The target is a flavodoxin-like fold domain-containing protein from an unclassified Helicobacter. Its binding site spans a helix near the start of the chain, another near the end, and the loops beside them.

Target sequence: MENLIILGHPSIETSVVNKALLSSIEGQKNIEVRNIAKLYPSLNIDAAKERALLGEAKRIVFQFPLYWFSVPAALKAYMDAVFTGILFGDTPKLVAGKKFKIVVSAGSPKSKYTKDGRNGHDLDEYLISVLHSAKYLGMETEEIYGVYDTMNVANDASILENGIKGYKELFNPYPTFS

The starting design is a 70-residue minibinder that meets this site mainly through two helices: MTEEELTQRMEERYPRTAAAIVRAINAGDEEGSLSGEAREKRAKDIPEILANLRKQSQAQADAEIAELNQ

Predicted structure:
């Protein structure tokens, strides 16, 4: 498979943004979505199965809403169970050379995620432990794809229109040059 | 602004926002390009997304009404 999306949303059925993003790529071949909270409602991750799926993918995508400047609990549980067994298991280079992408939705406008903004740091800084974990396993990290200002979608459709457009381009095998 | 005026603004804004989101979800898909299974899943998901958006829109209006009453 080309893309494996590890979806960290705790309750996708109530989502606007992440559910719309996933709906926009429905039916695309070579994309698999792992809804961790649905697959493992007790957070008892089948780490061997999830590692096997990681090994089959060329690109690993963590997709989640930003919760308290970090990943939601289900995604942290996934990392603890699945990543731990890579370096100290039978196949320590299981994910080496694979691409790693973060797709994150954030409630606040992008301007708040700056040194001068209310949140004081950009998303690269808040998610540095996730990015470094991927690098530590030998993955090649890509730029974070952020959909910002998600609390405002009902009042400003352009937030999600633009978010969907960019999200579709992440999985387009023939990207346009702009 | 009265509660009735706020409600009317939300009702006028919601259809435009909903339509824009549906167009964005479907953008770039040629007629008949989705498999029957993918089309069915999207047809189920879009009403759910719009219902979630309507809840978000109503919560925003309620918050504005609460501010008016302070």
């Amino acid at each position: 498979m080309e893309n494996l999306i590890i979806l960290g949303h705790p309750s996708i059925e109530t989502s606007v943004v992440n559910k719309a993003l996933l709906s926009s790529i429905e039916g695309q071949k070579n994309i698999e979505v792992r809804n961790i909270a649905k697959l493992y409602p007790s957070l008892n991750i089948d780490a061997a199965k999830e590692r096997a799926l990681l090994g089959e993918a060329k690109r690993i995508v963590f997709q989640f809403p930003l919760y308290w400047f970090s990943v939601p609990a289900a995604l942290k549980a996934y990392m603890d169970a699945v990543f731990t067994g890579i370096l100290f298991g039978d196949t320590p280079k299981l994910v080496a050379g694979k691409k790693f992408k973060i797709v994150v939705s954030a409630g606040s406008p992008k301007s708040k995620y700056t040194k001068d903004g209310r949140n004081g740091h950009d998303l690269d800084e808040y998610l540095i432990s996730v990015l470094h974990s991927a690098k530590y396993l030998g993955m090649e990290t890509e730029e974070i794809y952020g959909v910002y200002d998600t609390m405002n979608v009902a009042n400003d459709a352009s937030i999600l229109e633009n978010g969907i457009k960019g999200y579709k381009e992440l999985f387009n095998p023939y990207p346009t040059f702009s | 602004m009265t509660e009735e005026e706020l409600t009317q603004r939300m009702e006028e804004r919601y259809p435009r926002t909903a339509a824009a989101i549906v167009r964005a979800i479907n953008a770039g898909d040629e007629e008949g390009s989705l498999s029957g299974e993918a089309r069915e899943k999207r047809a189920k998901d879009i009403p759910e997304i719009l219902a979630n958006l309507r809840k978000q829109s109503q919560a925003q209006a309620d918050a504005e009404i609460a501010e008016l009453n302070q």

All structures and outcomes here are computed, and none has been checked by experiment. Each swap is made in the binder, on the best design so far.

## Positions 21 and 57

How does I21M with S57M compare with the starting design? It probably binds far less well. Ile21, in the binder's first helix, rests against the target's Leu160, while Ser57, in the second, only grazes Ala154. The mutant has no reliable modelled pose. Longer methionines may fit poorly here, but neither swap can be blamed individually.

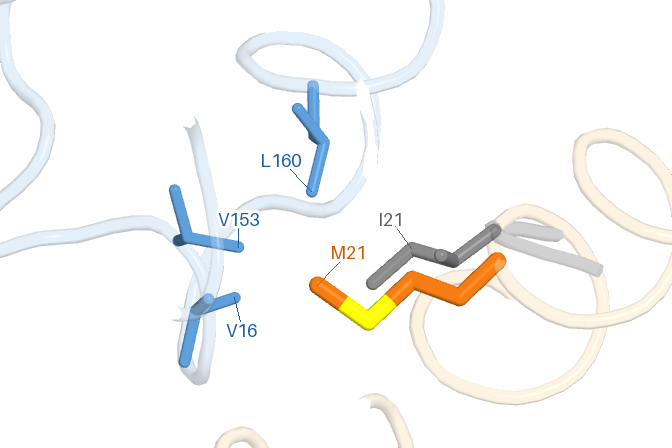
I21M is laid onto the earlier design's pose near target Val16, Val153 and Leu160, with the old side chain gray, the new one orange and the target's residues blue. Each close-up shows one of several predicted models, with close polar atoms joined by dashes; some don't hold up in repeat predictions, and the text doesn't count them.

## Leucine at 13

What happens to binding with R13L? Predicted binding is roughly unchanged. Arg13, in the first helix, lies against the target's Asn155 and hydrogen-bonds to it. Leucine loses that bond and only brushes Ala154 and Asn155, which suggests the bond contributes little. The starting design stays.

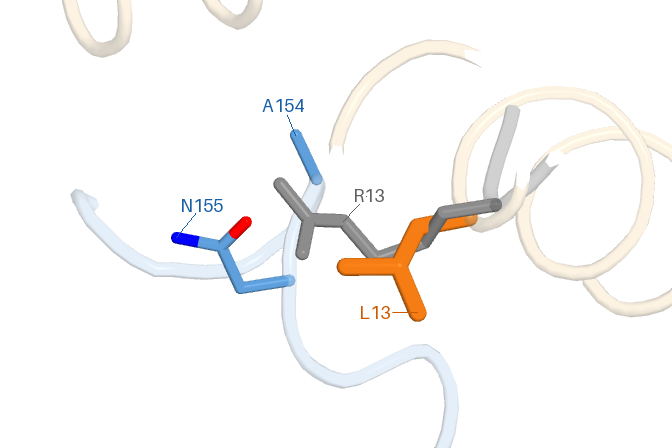
R13L is shown with target Ala154 and Asn155.

## Positions 25 and 56

Would I25D with Q56I hurt the binder's grip? Yes, the prediction is much weaker binding. Ile25 sits against the target's Ala20 and Ser23 and makes a backbone hydrogen bond to Lys168, while Gln56 bonds to the target's Thr150 backbone. No dependable pose emerges for the mutant. Aspartate may bring a charge into a packed spot, and isoleucine cannot make glutamine's bond, but their effects cannot be separated.

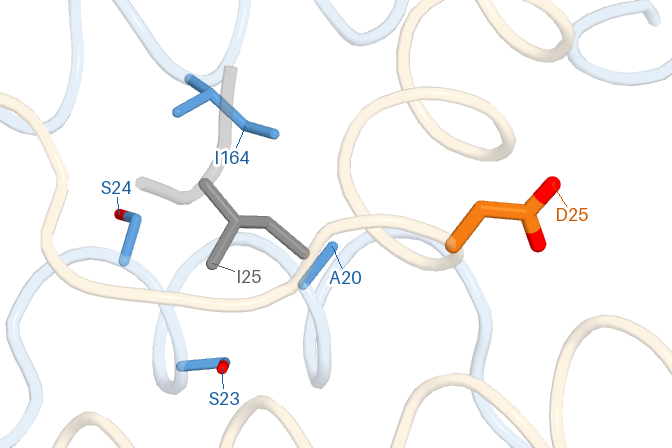
I25D is overlaid on the earlier pose beside target Ala20, Ser23, Ser24 and Ile164.

## Positions 27 and 41

Does A27D with K41R affect binding? It seems to: predicted binding weakens sharply. Ala27, in the binder's loop, makes a backbone hydrogen bond to the target's Lys168, and Lys41, in the second helix, leans on the target's Glu26. Both new charges look complementary to those partners, yet the mutant cannot be placed with confidence. The contacts leave this unexplained.

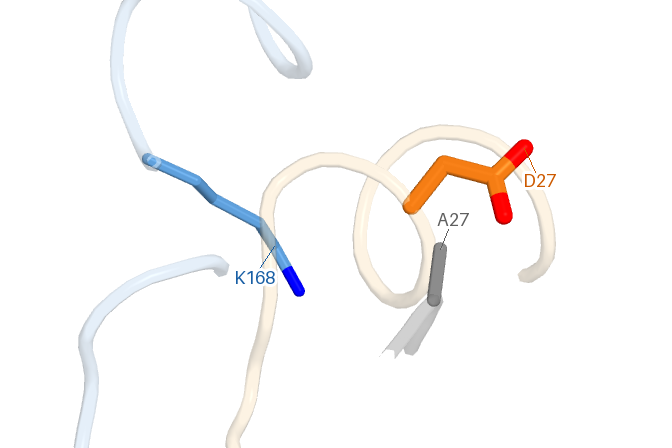
A27D is placed on the earlier pose next to target Lys168.

## Glutamine at 13

How does R13Q compare with the best design so far? It probably binds about as well. Like arginine, glutamine lies against the target's Asn155, and its hydrogen bond goes to that residue's backbone. As with leucine, the positive charge appears dispensable. The starting design is kept.

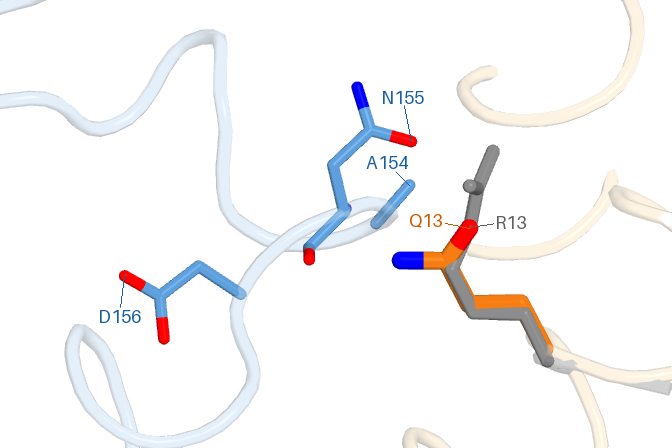
R13Q appears with target Ala154, Asn155 and Asp156.

## Positions 25 and 34

What happens if we go with I25L and L34V? Predicted binding gets weaker. Leu25 keeps the target's Ala20 and Ser23 and also reaches Ser24 and Ile164, but the backbone bond to Lys168 is gone. Loop position 34 only skims the target's Glu26 either way. Elsewhere, the binder's Asp45 gains packing and a hydrogen bond with Ser23, while Arg13 stops packing against Asn155. The added contacts may not make up for the lost ones, though neither swap is isolated.

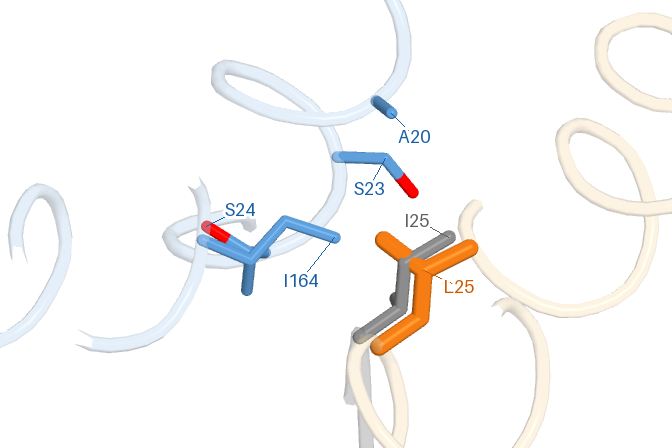
I25L is shown among target Ala20, Ser23, Ser24 and Ile164.

## Positions 38 and 42

Would A38S with R42K loosen the binder's hold? Yes, it is expected to weaken binding greatly. In the second helix, Ala38 rests on the target's Glu26, and Arg42 hydrogen-bonds to the backbone of Ser23 and Ser24. The mutant finds no trustworthy pose. Lysine keeps the charge but lacks arginine's broad, forked tip for bridging backbone oxygens. That could matter, as could the more polar serine.

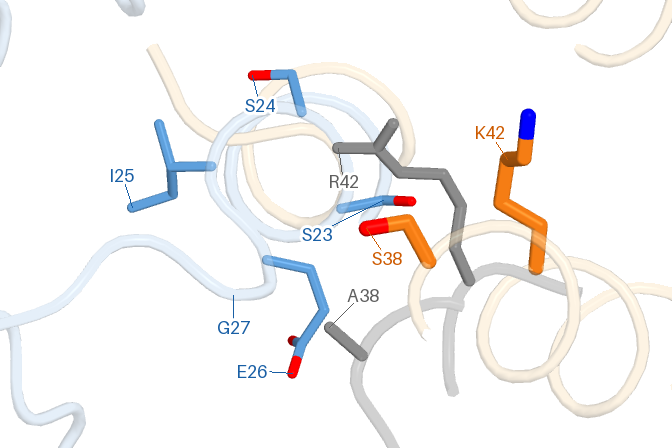
R42K and A38S are laid onto the earlier pose beside target Ser23 through Gly27.

## Positions 13 and 17

Does R13L with T17I change how the binder binds? It seems to: predicted binding improves. Thr17, in the first helix, touches the target's Ala154 and Ala157. Isoleucine keeps both and extends to Asn155 and Asp156, while Leu13 lies against Asn155 without arginine's hydrogen bond. Since R13L alone made little difference, the larger nonpolar surface at 17 is the likely help, though the swaps may cooperate. Both are carried forward.

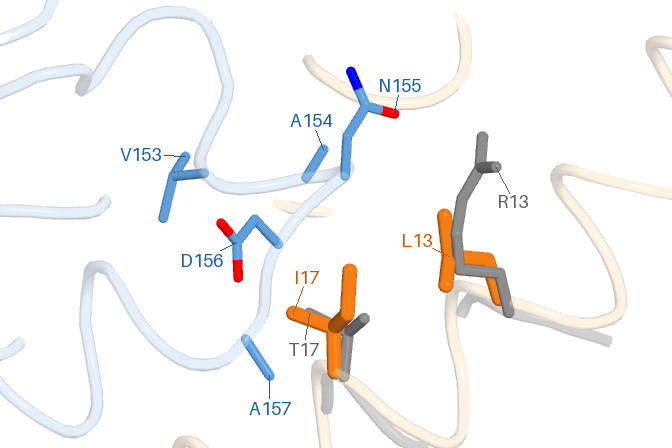
T17I and R13L are shown against target Val153 through Ala157.

## Asparagine at 45

How does D45N measure up to the best design so far? It probably matches it. Asp45, in the second helix, lies against the target's Lys19 and near the similarly charged Glu26. Asparagine keeps the packing and hydrogen-bonds to Glu26. Relief from that repulsion may be offset by less attraction to Lys19. Asp45 stays.

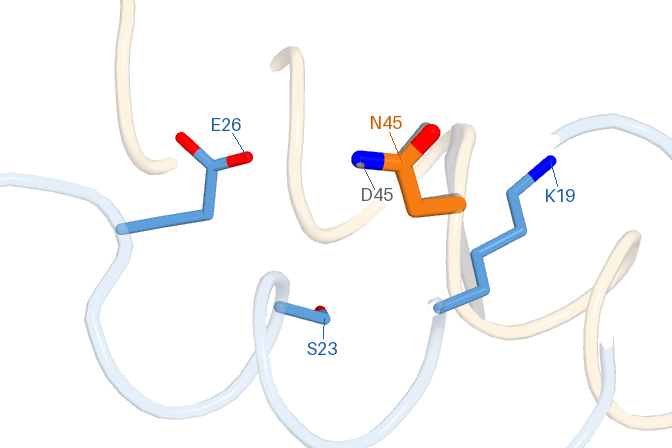
D45N appears with target Lys19, Ser23 and Glu26.

## Methionine at 17

What does I17M do to binding? Binding is predicted to weaken. Methionine covers the same target stretch as isoleucine, Ala154 through Ala157. The binder even gains a salt bridge from Arg23 to the target's Glu161, and packing from Ile25 to the target's Ser24. Contacts therefore don't explain the loss; perhaps stiff, branched isoleucine fits more snugly than flexible methionine. Ile17 stays.

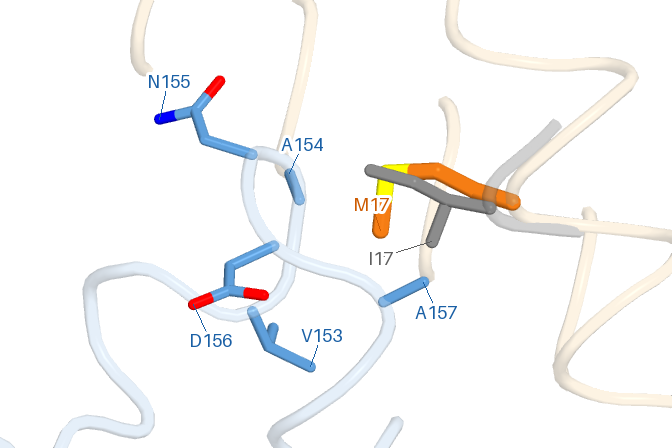
I17M is shown beside target Val153 through Ala157.

## Serine at 46

Would I46S hurt the binder's grip? Yes, it is predicted to do so severely. Ile46, in the second helix, has only a glancing contact with the target's Ser23, yet the mutant has no reliable pose. So slight a contact hardly explains this. Isoleucine may help hold the binder's own helices together, which small, polar serine would do poorly.

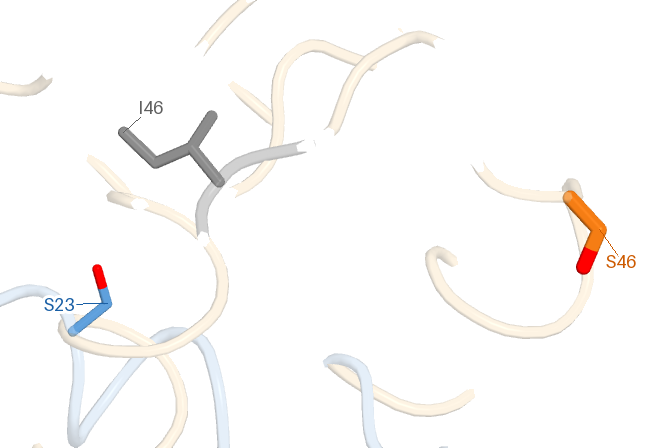
I46S is overlaid on the earlier pose near target Ser23.

## Tryptophan at 53

Does L53W affect binding? It seems to: modelled binding is much weaker. Leu53, in the second helix, nestles against the target's nonpolar Val16, Val153 and Ala154. Tryptophan loses Val153. The binder's Tyr14 gains contact with Ala154, while Gln56 loses its bond to the Thr150 backbone. The double ring may be too bulky to sit well on this patch.

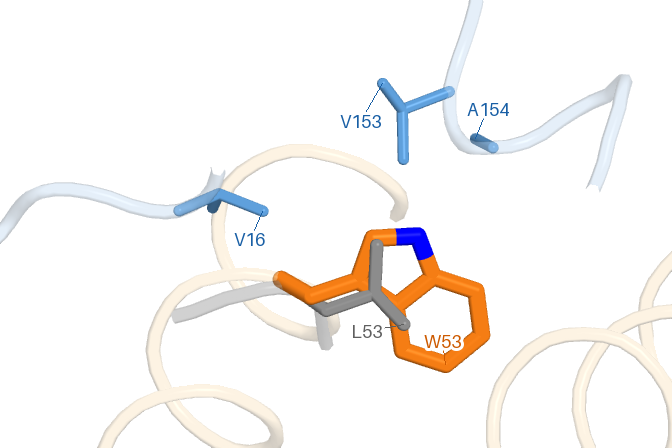
L53W is shown with target Val16, Val153 and Ala154.

## Tyrosine at 38

How does A38Y fare against the best design so far? It probably falls far short. Ala38 sits directly against the target's Glu26, and with tyrosine there, no convincing pose is found. The likely reason is that this close approach leaves no room for a large ring.

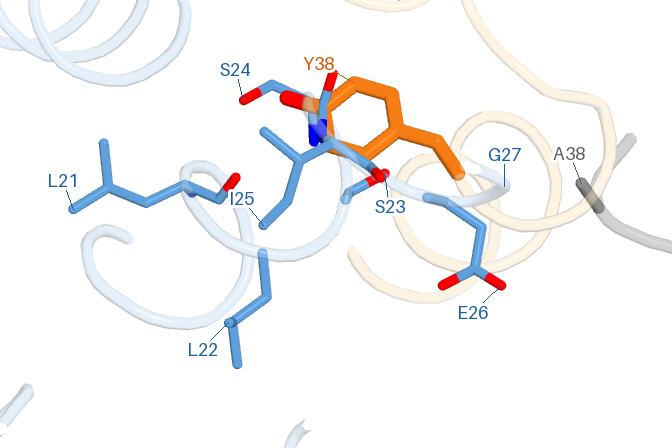
A38Y is placed on the earlier pose alongside target Leu21 through Gly27.

## Positions 53 and 57

What happens with L53F and S57A? Predicted binding stays about the same. Phe53 keeps the target's Val16 and Ala154 but loses Val153, and Ala57 just brushes Ala154, as serine did. The binder's Tyr14 gains Ala154, while Leu13 stops packing against Asn155. Tryptophan also lost Val153, so that loss alone is unlikely to explain its result. The smaller ring may fit more easily, or S57A may compensate. Neither swap is kept.

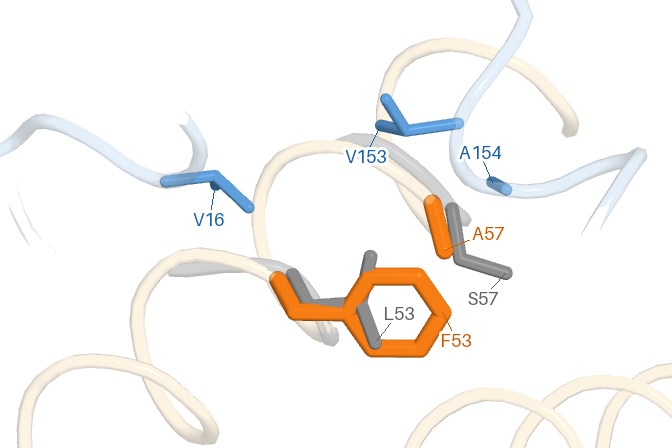
L53F and S57A appear with target Val16, Val153 and Ala154.

## Alanine at 15

Would P15A weaken the binder's hold? No, it is predicted to improve it. Position 15, in the first helix, makes no lasting target contact as proline or alanine, and Gln56 actually loses its bond to the target's Thr150 backbone. The contacts don't account for the gain. Proline lacks the backbone hydrogen that helices use for bonding, so alanine may steady the helix carrying Ile17. The swap is kept.

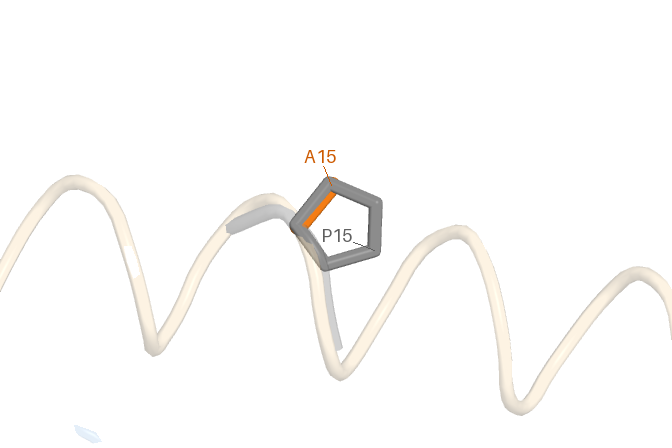
P15A is shown with no target residue close enough to be drawn.

## What does this target want from a binder?

The best design overall carries R13L, P15A and T17I. It has a confidently modelled interface and is predicted to bind better than the start: MTEEELTQRMEELYARIAAAIVRAINAGDEEGSLSGEAREKRAKDIPEILANLRKQSQAQADAEIAELNQ

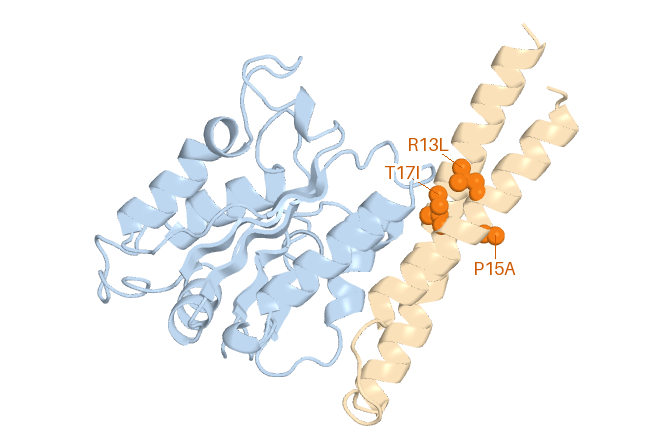
The final complex has the target in pale blue, the binder in pale orange and the side chains that differ from the start as orange spheres.

In the binder's first helix, the predictions favor branched, nonpolar Ile17 against the target's Ala154 through Ala157, with helix-friendly alanine at 15. They support keeping Ile21 on the target's Leu160, Ile25 on its Ala20 and Ser23, and the backbone bonds from positions 25 and 27 to its Lys168. Position 13 tolerates arginine, leucine or glutamine.

In the second helix, they favor small Ala38 beside the target's Glu26, hydrophobic Ile46, and a moderately sized nonpolar residue at 53, such as leucine, on the target's Val16, Val153 and Ala154. Arg42 is worth keeping for its bonds to the target's backbone, though, like positions 21, 25 and 27, it was only changed alongside another swap. The binder's Glu48 and Ile49 at the target's Lys19, and its Asn52 at the Glu13 and Ser15 backbone, also carry the modelled interface but are untested.

The predictions argue against large rings such as tyrosine at 38 or tryptophan at 53, methionine at 17, and serine at 46. They also warn against judging a swap by added contacts alone, since a residue that scarcely meets the target can still matter.